Binder variants against the small, acid-soluble spore protein Tlp

The target was the small, acid-soluble spore protein Tlp from Bacillota.

Target sequence: MPKQVRPNPDDRSDNVEKLQEMIENTMANIHETEDFLKAHADQMNPEEVAQLEAKNERRREAIEGYRREIQDELKASKE

Starting binder sequence: SFSFIVEYYNEIIDYLLDKDFGGAGRAYEEALERSTTDAQRRLAKRLMRRLLKVLSPKDRASFHAAFKQVLKEAAAAQ

Backbone model:
């Protein structure tokens, strides 16, 4: 079914731009969580702190994945 | 060519995630130094502005202080 892909033609620079936005949004989320923990961790039970730290670790892993996708997009566009 | 600028963008991200603002500033200065055309310089500056927007005001100030020191050292080396 053609509806899984929007009719707008995509090019590889547009895909790279979207991946960069995903990296930047994920960095912002990591930063907000770190600031929250810095301000409140002493008042939280340790399990809550550990859950937020684990979430930030997964976010760091996602950023690495997005970087690999950007490199693949740039390599493919070089031919 | 844009590819070296994207390589620096990725390097700067690593430094910012580690709150290594000196490293981020040095990488950005190197990206500007390698940018020999106005188009390359504009791209490098646009990407850096995007990264700075995701920092807290405190971390943005820390980056600016570190970058000012990087520029001072670069000027002294001439």
């Amino acid at each position: 079914m053609p509806k899984q892909v929007r009719p707008n033609p995509d090019d590889r620079s547009d895909n790279v731009e979207k991946l960069q936005e995903m990296i930047e949004n994920t960095m912002a989320n990591i930063h907000e969580t770190e600031d929250f923990l810095k301000a409140h961790a002493d008042q939280m039970n340790p399990e809550e702190v550990a859950q937020l730290e684990a979430k930030n670790e997964r976010r760091r892993e996602a950023i690495e994945g997005y970087r690999r996708e950007i490199q693949d997009e740039l390599k493919a566009s070089k031919e | 060519s844009f590819s070296f600028i994207v390589e620096y963008y990725n390097e700067i991200i690593d430094y910012l995630l580690d709150k290594d603002f000196g490293g981020a500033g040095r990488a950005y200065e190197e990206a500007l130094e390698r940018s020999t055309t106005d188009a390359q310089r504009r791209l490098a500056k646009r990407l850096m502005r995007r990264l700075l927007k995701v920092l807290s005001p405190k971390d943005r100030a820390s980056f600016h202080a570190a970058f000012k020191q990087v520029l001072k050292e670069a000027a002294a080396a001439q």

All structures and binding outcomes here were predicted by computation, and none was tested experimentally.

The first variant of the binder was p.Leu47Ile + p.Arg50His, in helix 3. Leu47 had only grazed target Gln20, while Arg50 hydrogen-bonded to that residue and formed salt bridges with target Glu17 and Glu24. The result was a predicted loss, with no reliable bound model. Histidine, shorter and mostly neutral, probably served the acidic patch poorly, although neither replacement was tested alone.

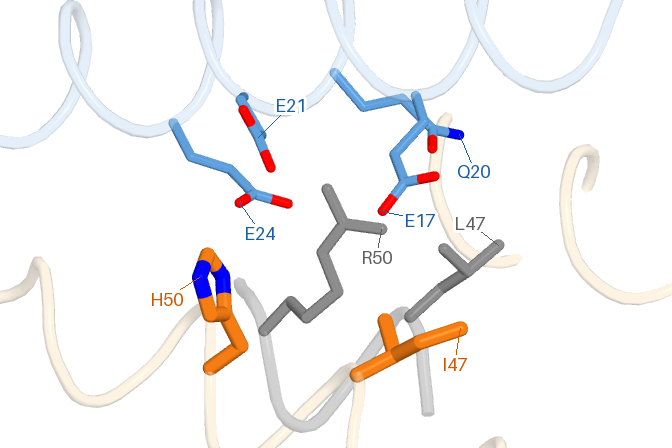
Binder p.Leu47Ile + p.Arg50His near target Glu17, Gln20, Glu21 and Glu24, with old side chains gray, new ones orange and target residues blue. The close-ups each come from a single predicted structure, whose polar contacts are dashed; the description keeps to bonds found in a majority of the models.

In helix 1, p.Ile13Met + p.Leu17Phe changed Ile13, which lay against target Ile23, Met27 and Arg67, and Leu17, which touched target Ile63 and hydrogen-bonded through its backbone to target Arg60. The pair was expected to reduce affinity. The binder could not be placed with confidence, perhaps because the longer or bulkier side chains crowded this surface.

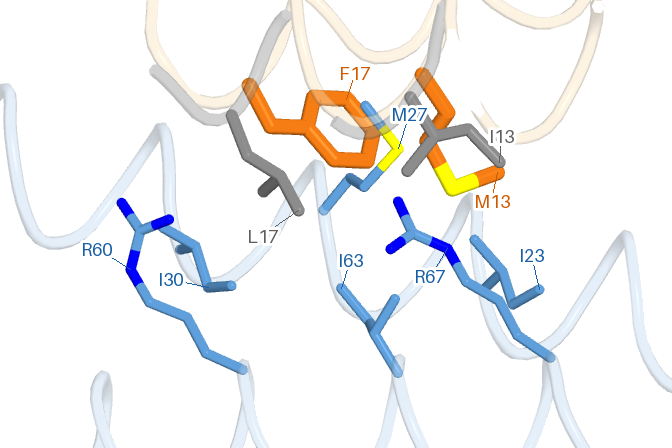
Binder p.Ile13Met + p.Leu17Phe, overlaid on the parent pose, with target Ile23, Met27, Arg60, Ile63 and Arg67.

The variant p.Tyr9Arg + p.Arg50Tyr replaced the salt-bridging Arg50 along with Tyr9 of helix 1, which rested on target Gln20 and hydrogen-bonded to target Glu24. It was predicted to weaken binding and gave no dependable complex. The ring and the positive charge apparently could not trade places.

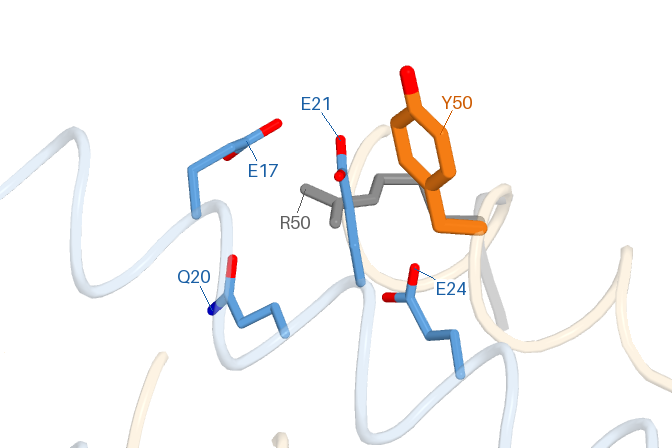
Binder p.Arg50Tyr, overlaid on the parent pose, with target Glu17, Gln20, Glu21 and Glu24.

Next came p.Asn10Trp + p.Leu17Gln. Asn10, in helix 1, had met target Arg67 through packing and a backbone hydrogen bond, and Leu17 had covered target Ile63. A predicted loss followed, leaving the binding mode uncertain. Either the bulk of tryptophan or a polar amide on a hydrophobic patch could have been responsible.

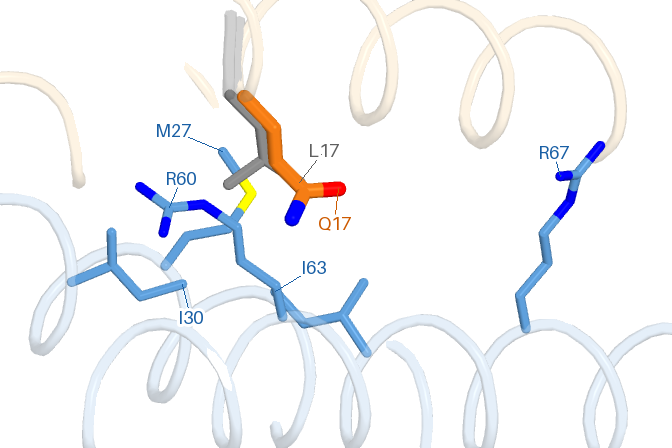
Binder p.Leu17Gln among target Met27, Ile30, Arg60, Ile63 and Arg67.

The single replacement p.Asp14Glu lengthened a helix 1 residue that formed a salt bridge with target Arg67. Predicted binding was essentially unchanged, and the parent sequence was kept. Glutamate preserved the bridge and lay along the arginine, while binder Arg50 lost its hydrogen bond to target Gln20. Either acid seemed able to reach this flexible partner.

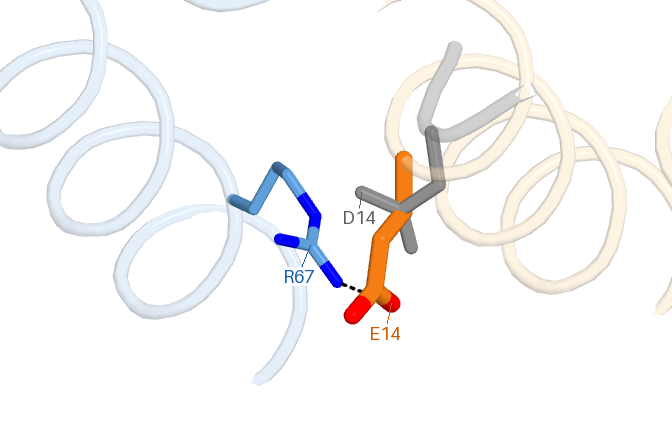
Binder p.Asp14Glu beside target Arg67.

Near the start of helix 1, p.Ser3Asn + p.Val6Ala altered Ser3, which brushed target Lys78, and Val6, which sat against target Leu74. This variant was expected to reduce affinity, and its placement was unresolved. A diminished hydrophobic contact at position 6 was a plausible cause, though the asparagine may have contributed.

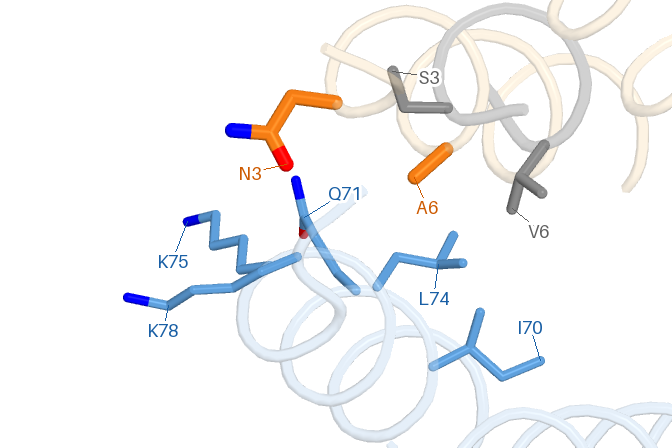
Binder p.Ser3Asn + p.Val6Ala near target Ile70, Gln71, Leu74 and Lys78.

With p.Tyr9Phe, the binder kept the ring that lay on target Gln20 and shed the hydroxyl that bonded to target Glu24. This alone was predicted to weaken binding. No trustworthy complex emerged, but so small a change suggested that the hydroxyl's hydrogen bonding mattered.

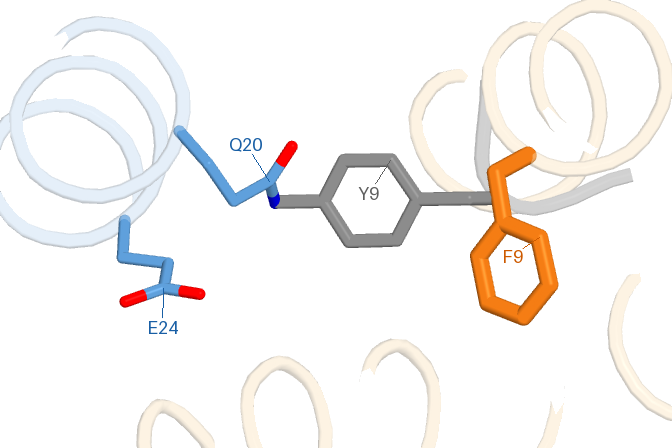
Binder p.Tyr9Phe beside target Gln20 and Glu24.

The pair p.Leu17Ile + p.Arg50Glu reshaped the side chain on target Ile63 and reversed the charge facing target Glu17 and Glu24. It produced a predicted loss without a well-defined interface. Repulsion between acids was a likely reason, although the effect of isoleucine could not be separated.

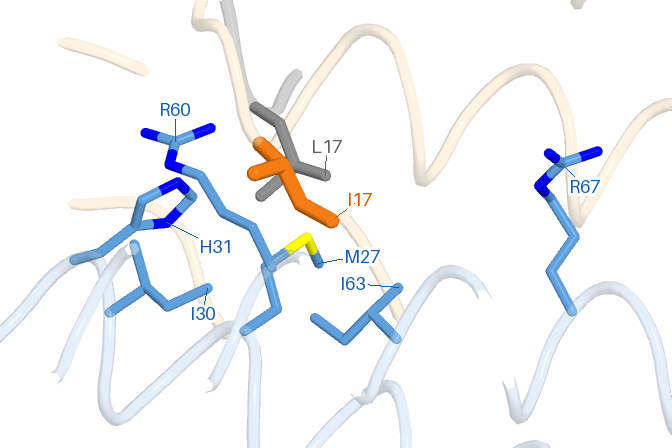
Binder p.Leu17Ile among target Met27, Ile30, Arg60 and Ile63.

In p.Asp14Glu + p.Asp59Ser, the partner of target Arg67 changed together with Asp59, a helix 4 residue with no consistent target contact. Expected affinity stayed about level, so the parent sequence remained. Glu14 again bridged to target Arg67, and binder Lys19 gained a salt bridge with target Glu34 to no evident benefit. Ser59 stayed clear of the target, which probably explained its tolerance.

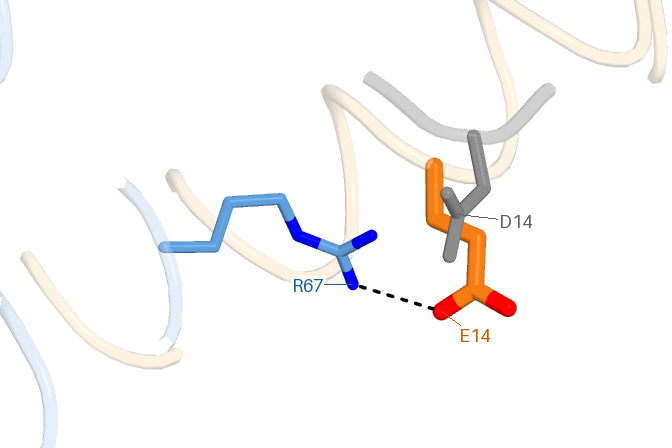
Binder p.Asp14Glu next to target Arg67.

The variant p.Tyr9Phe + p.Leu17Ala removed the hydroxyl directed at target Glu24 and trimmed the leucine on target Ile63. It was predicted to weaken binding, and no convincing arrangement was found. Because Phe9 had been unfavorable alone, this said little about Ala17.

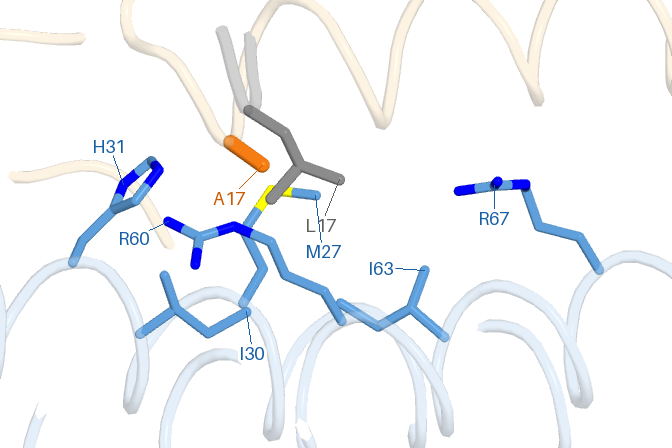
Binder p.Leu17Ala among target Met27, Ile30, Arg60 and Ile63.

Tyr9, the partner of target Gln20 and Glu24, changed again in p.Tyr9His + p.Asp59Glu, alongside the noncontacting Asp59. The outcome was a predicted loss, with contacts too uncertain to read. Histidine can form hydrogen bonds, but it probably lacked the reach of tyrosine.

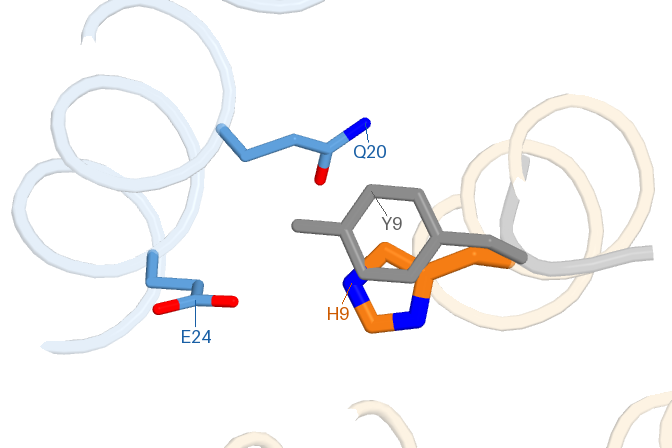
Binder p.Tyr9His beside target Gln20 and Glu24.

The replacement p.Leu47Tyr changed the helix 3 residue that had only skimmed target Gln20. It brought a large predicted gain, and this variant became the parent sequence. Tyr47 both lay against the glutamine and hydrogen-bonded to it. A broad ring with a polar tip likely suited an exposed amide better than leucine did.

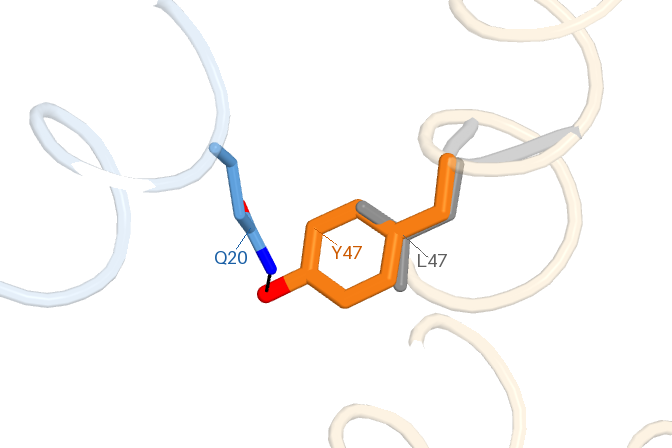
Binder p.Leu47Tyr beside target Gln20.

On that background, p.Arg50Lys + p.Val54Ala further altered helix 3. Arg50 had a hydrogen bond to target Gln20 and a salt bridge with target Glu24, and Val54 touched target Glu24, Met27 and Ala28. The pair was expected to enhance affinity and was carried forward. Lys50 kept the arginine's contacts, while Ala54 touched only target Glu24. Binder Leu16 and Lys19 picked up contacts with target His31 as binder Ile13 and Leu51 left target Met27. Smaller side chains may have let the helices settle differently, but neither replacement could be credited alone.

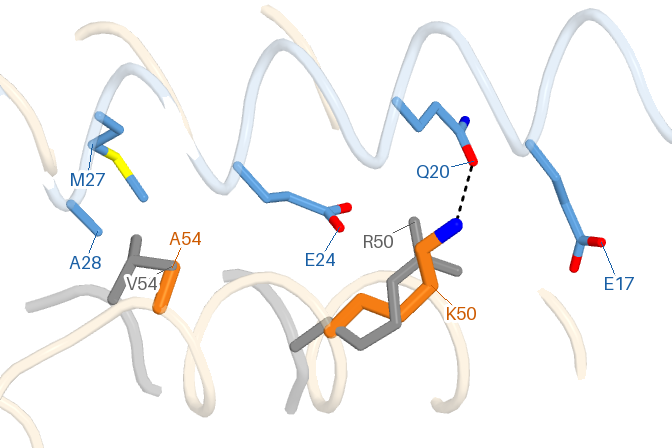
Binder p.Arg50Lys + p.Val54Ala near target Gln20, Glu24, Met27 and Ala28.

Back in helix 1, p.Ile13Val + p.Asp14Gly shortened Ile13, then resting on target Ile23, and removed an acid that bridged to target Arg67 but also lay near target Glu64. The variant was predicted to strengthen binding and became the parent sequence. Val13 touched target Ile23 and Arg67, while Gly14 made little contact. Binder Val6 reached target Val16, and binder Asn10 gained contact with target Ile70 and a hydrogen bond to the backbone of target Arg67. Some contacts with target Met27 and His31 disappeared. Relief of charge repulsion, closer seating of the helix, or both may have outweighed the lost bridge.

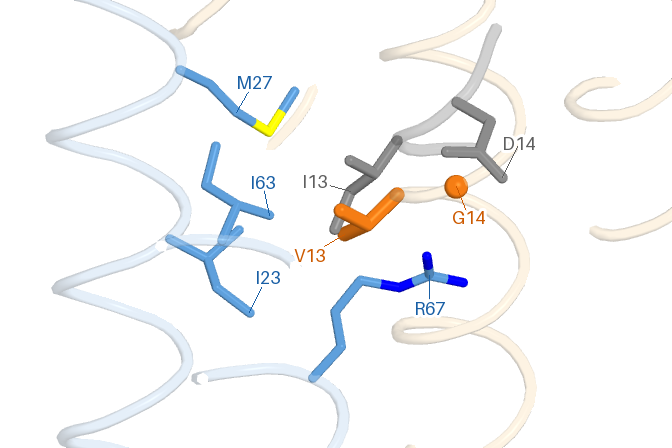
Binder p.Ile13Val + p.Asp14Gly near target Ile23, Met27, Ile63 and Arg67.

In the same helix, p.Glu7Arg + p.Asn10His replaced Glu7, which leaned on target Leu74, and Asn10, which engaged target Arg67 and Ile70. A large predicted loss resulted. Arg7 still touched target Leu74, and binder Lys50 regained a salt bridge with target Glu24. His10 bonded to target Gln71 but gave up target Ile70 and the bond to the backbone of target Arg67. Those losses may have been costly, as may a new positive charge near the target's basic residues.

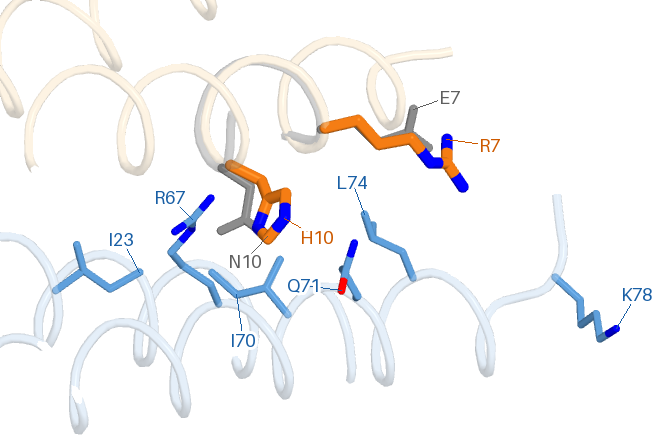
Binder p.Glu7Arg + p.Asn10His near target Arg67, Ile70, Gln71, Leu74 and Lys78.

The variant p.Asn10Leu + p.Lys58Glu changed the same asparagine and Lys58 of helix 4, which sat near the like charge of target Lys38. Predicted affinity hardly moved, and the parent sequence was retained. Leu10 touched target Arg67, Ile70 and Gln71 but lacked the bond to the target backbone, while Glu58 formed a salt bridge with target Lys38. The effects may have cancelled, or both may have been small.

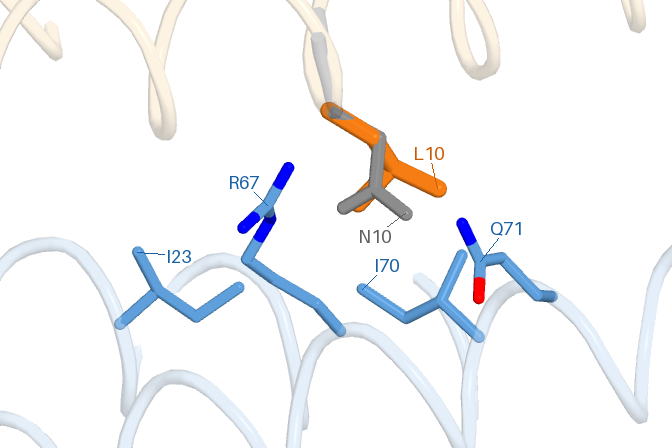
Binder p.Asn10Leu among target Ile23, Arg67, Ile70 and Gln71.

With p.Glu11Trp + p.Leu17Tyr, aromatic residues replaced Glu11 of helix 1, which scarcely reached target Arg67, and Leu17, which lay on target Ile63. The combination was expected to reduce affinity. Trp11 remained peripheral, and Tyr17 met target Arg60 instead of Ile63, suggesting that the ring fitted the leucine's hydrophobic site poorly.

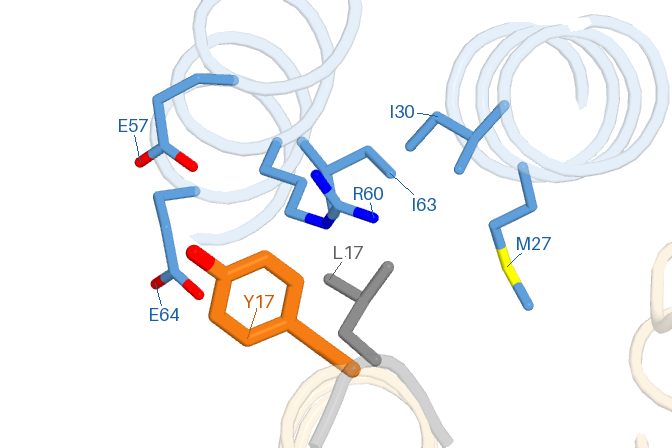
Binder p.Leu17Tyr among target Met27, Ile30, Arg60, Ile63 and Glu64.

The pair p.Tyr47Leu + p.Lys58Trp removed the tyrosine bonded to target Gln20 and the lysine near target Lys38. No clear change in binding was predicted, and the parent sequence stood. Leu47 made only a glancing contact with the glutamine, and Trp58 found no regular partner. The contacts did not readily explain this, given the earlier effect of Tyr47. Removing the repulsion may have compensated, or the tyrosine may have mattered less in this background.

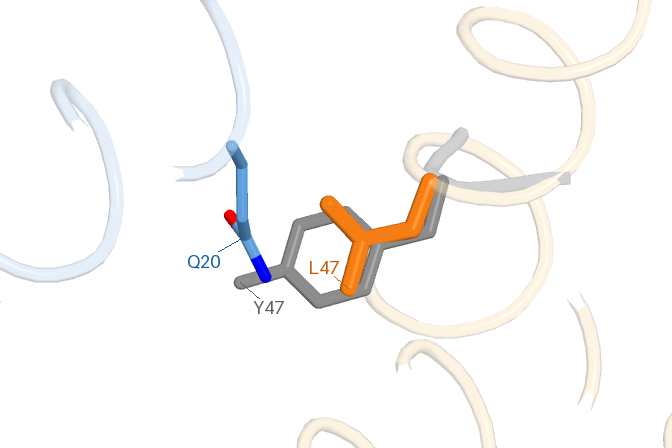
Binder p.Tyr47Leu beside target Gln20.

The best design overall carried p.Ile13Val + p.Asp14Gly + p.Leu47Tyr + p.Arg50Lys + p.Val54Ala. It showed a large predicted gain over the start and a confidently modelled interface.

Its sequence was: SFSFIVEYYNEIVGYLLDKDFGGAGRAYEEALERSTTDAQRRLAKRYMRKLLKALSPKDRASFHAAFKQVLKEAAAAQ

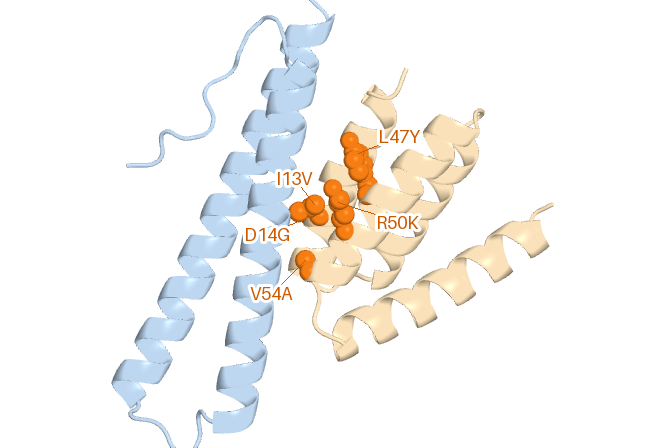
The whole final complex, with the target pale blue, the binder pale orange and side chains that differ from the start as orange spheres.

Taken together, the predictions favored hydrogen-bonding side chains around target Gln20 and Glu24. The clearest evidence was for tyrosine at binder positions 9 and 47, each tested by a single replacement, although Tyr47 later appeared dispensable alongside Trp58. Position 50 did best with lysine or arginine, even though Lys50 kept only a packing contact with target Glu24 in the final model.

Along the target's hydrophobic surface, the favored binder residues were modest in size and aliphatic: Val6 on target Val16 and Leu74, Val13 on target Ile23, Leu16 and Leu51 on target Met27, and Leu17 on target Ile63. Binder Asn10 held target Arg67 and Ile70, and binder Lys19 paired with target Glu34. Smaller residues at binder positions 13, 14 and 54 were favored in the combinations tried, and an acid facing target Arg67 was not required.

The predictions argued against removing the hydroxyl of binder Tyr9. Less firmly, since these replacements came in pairs, they also argued against losing the positive charge at position 50, replacing Leu17, shrinking Val6, or combining Arg7 with His10. Variants that added a salt bridge at the edge of the interface showed no clear predicted gain.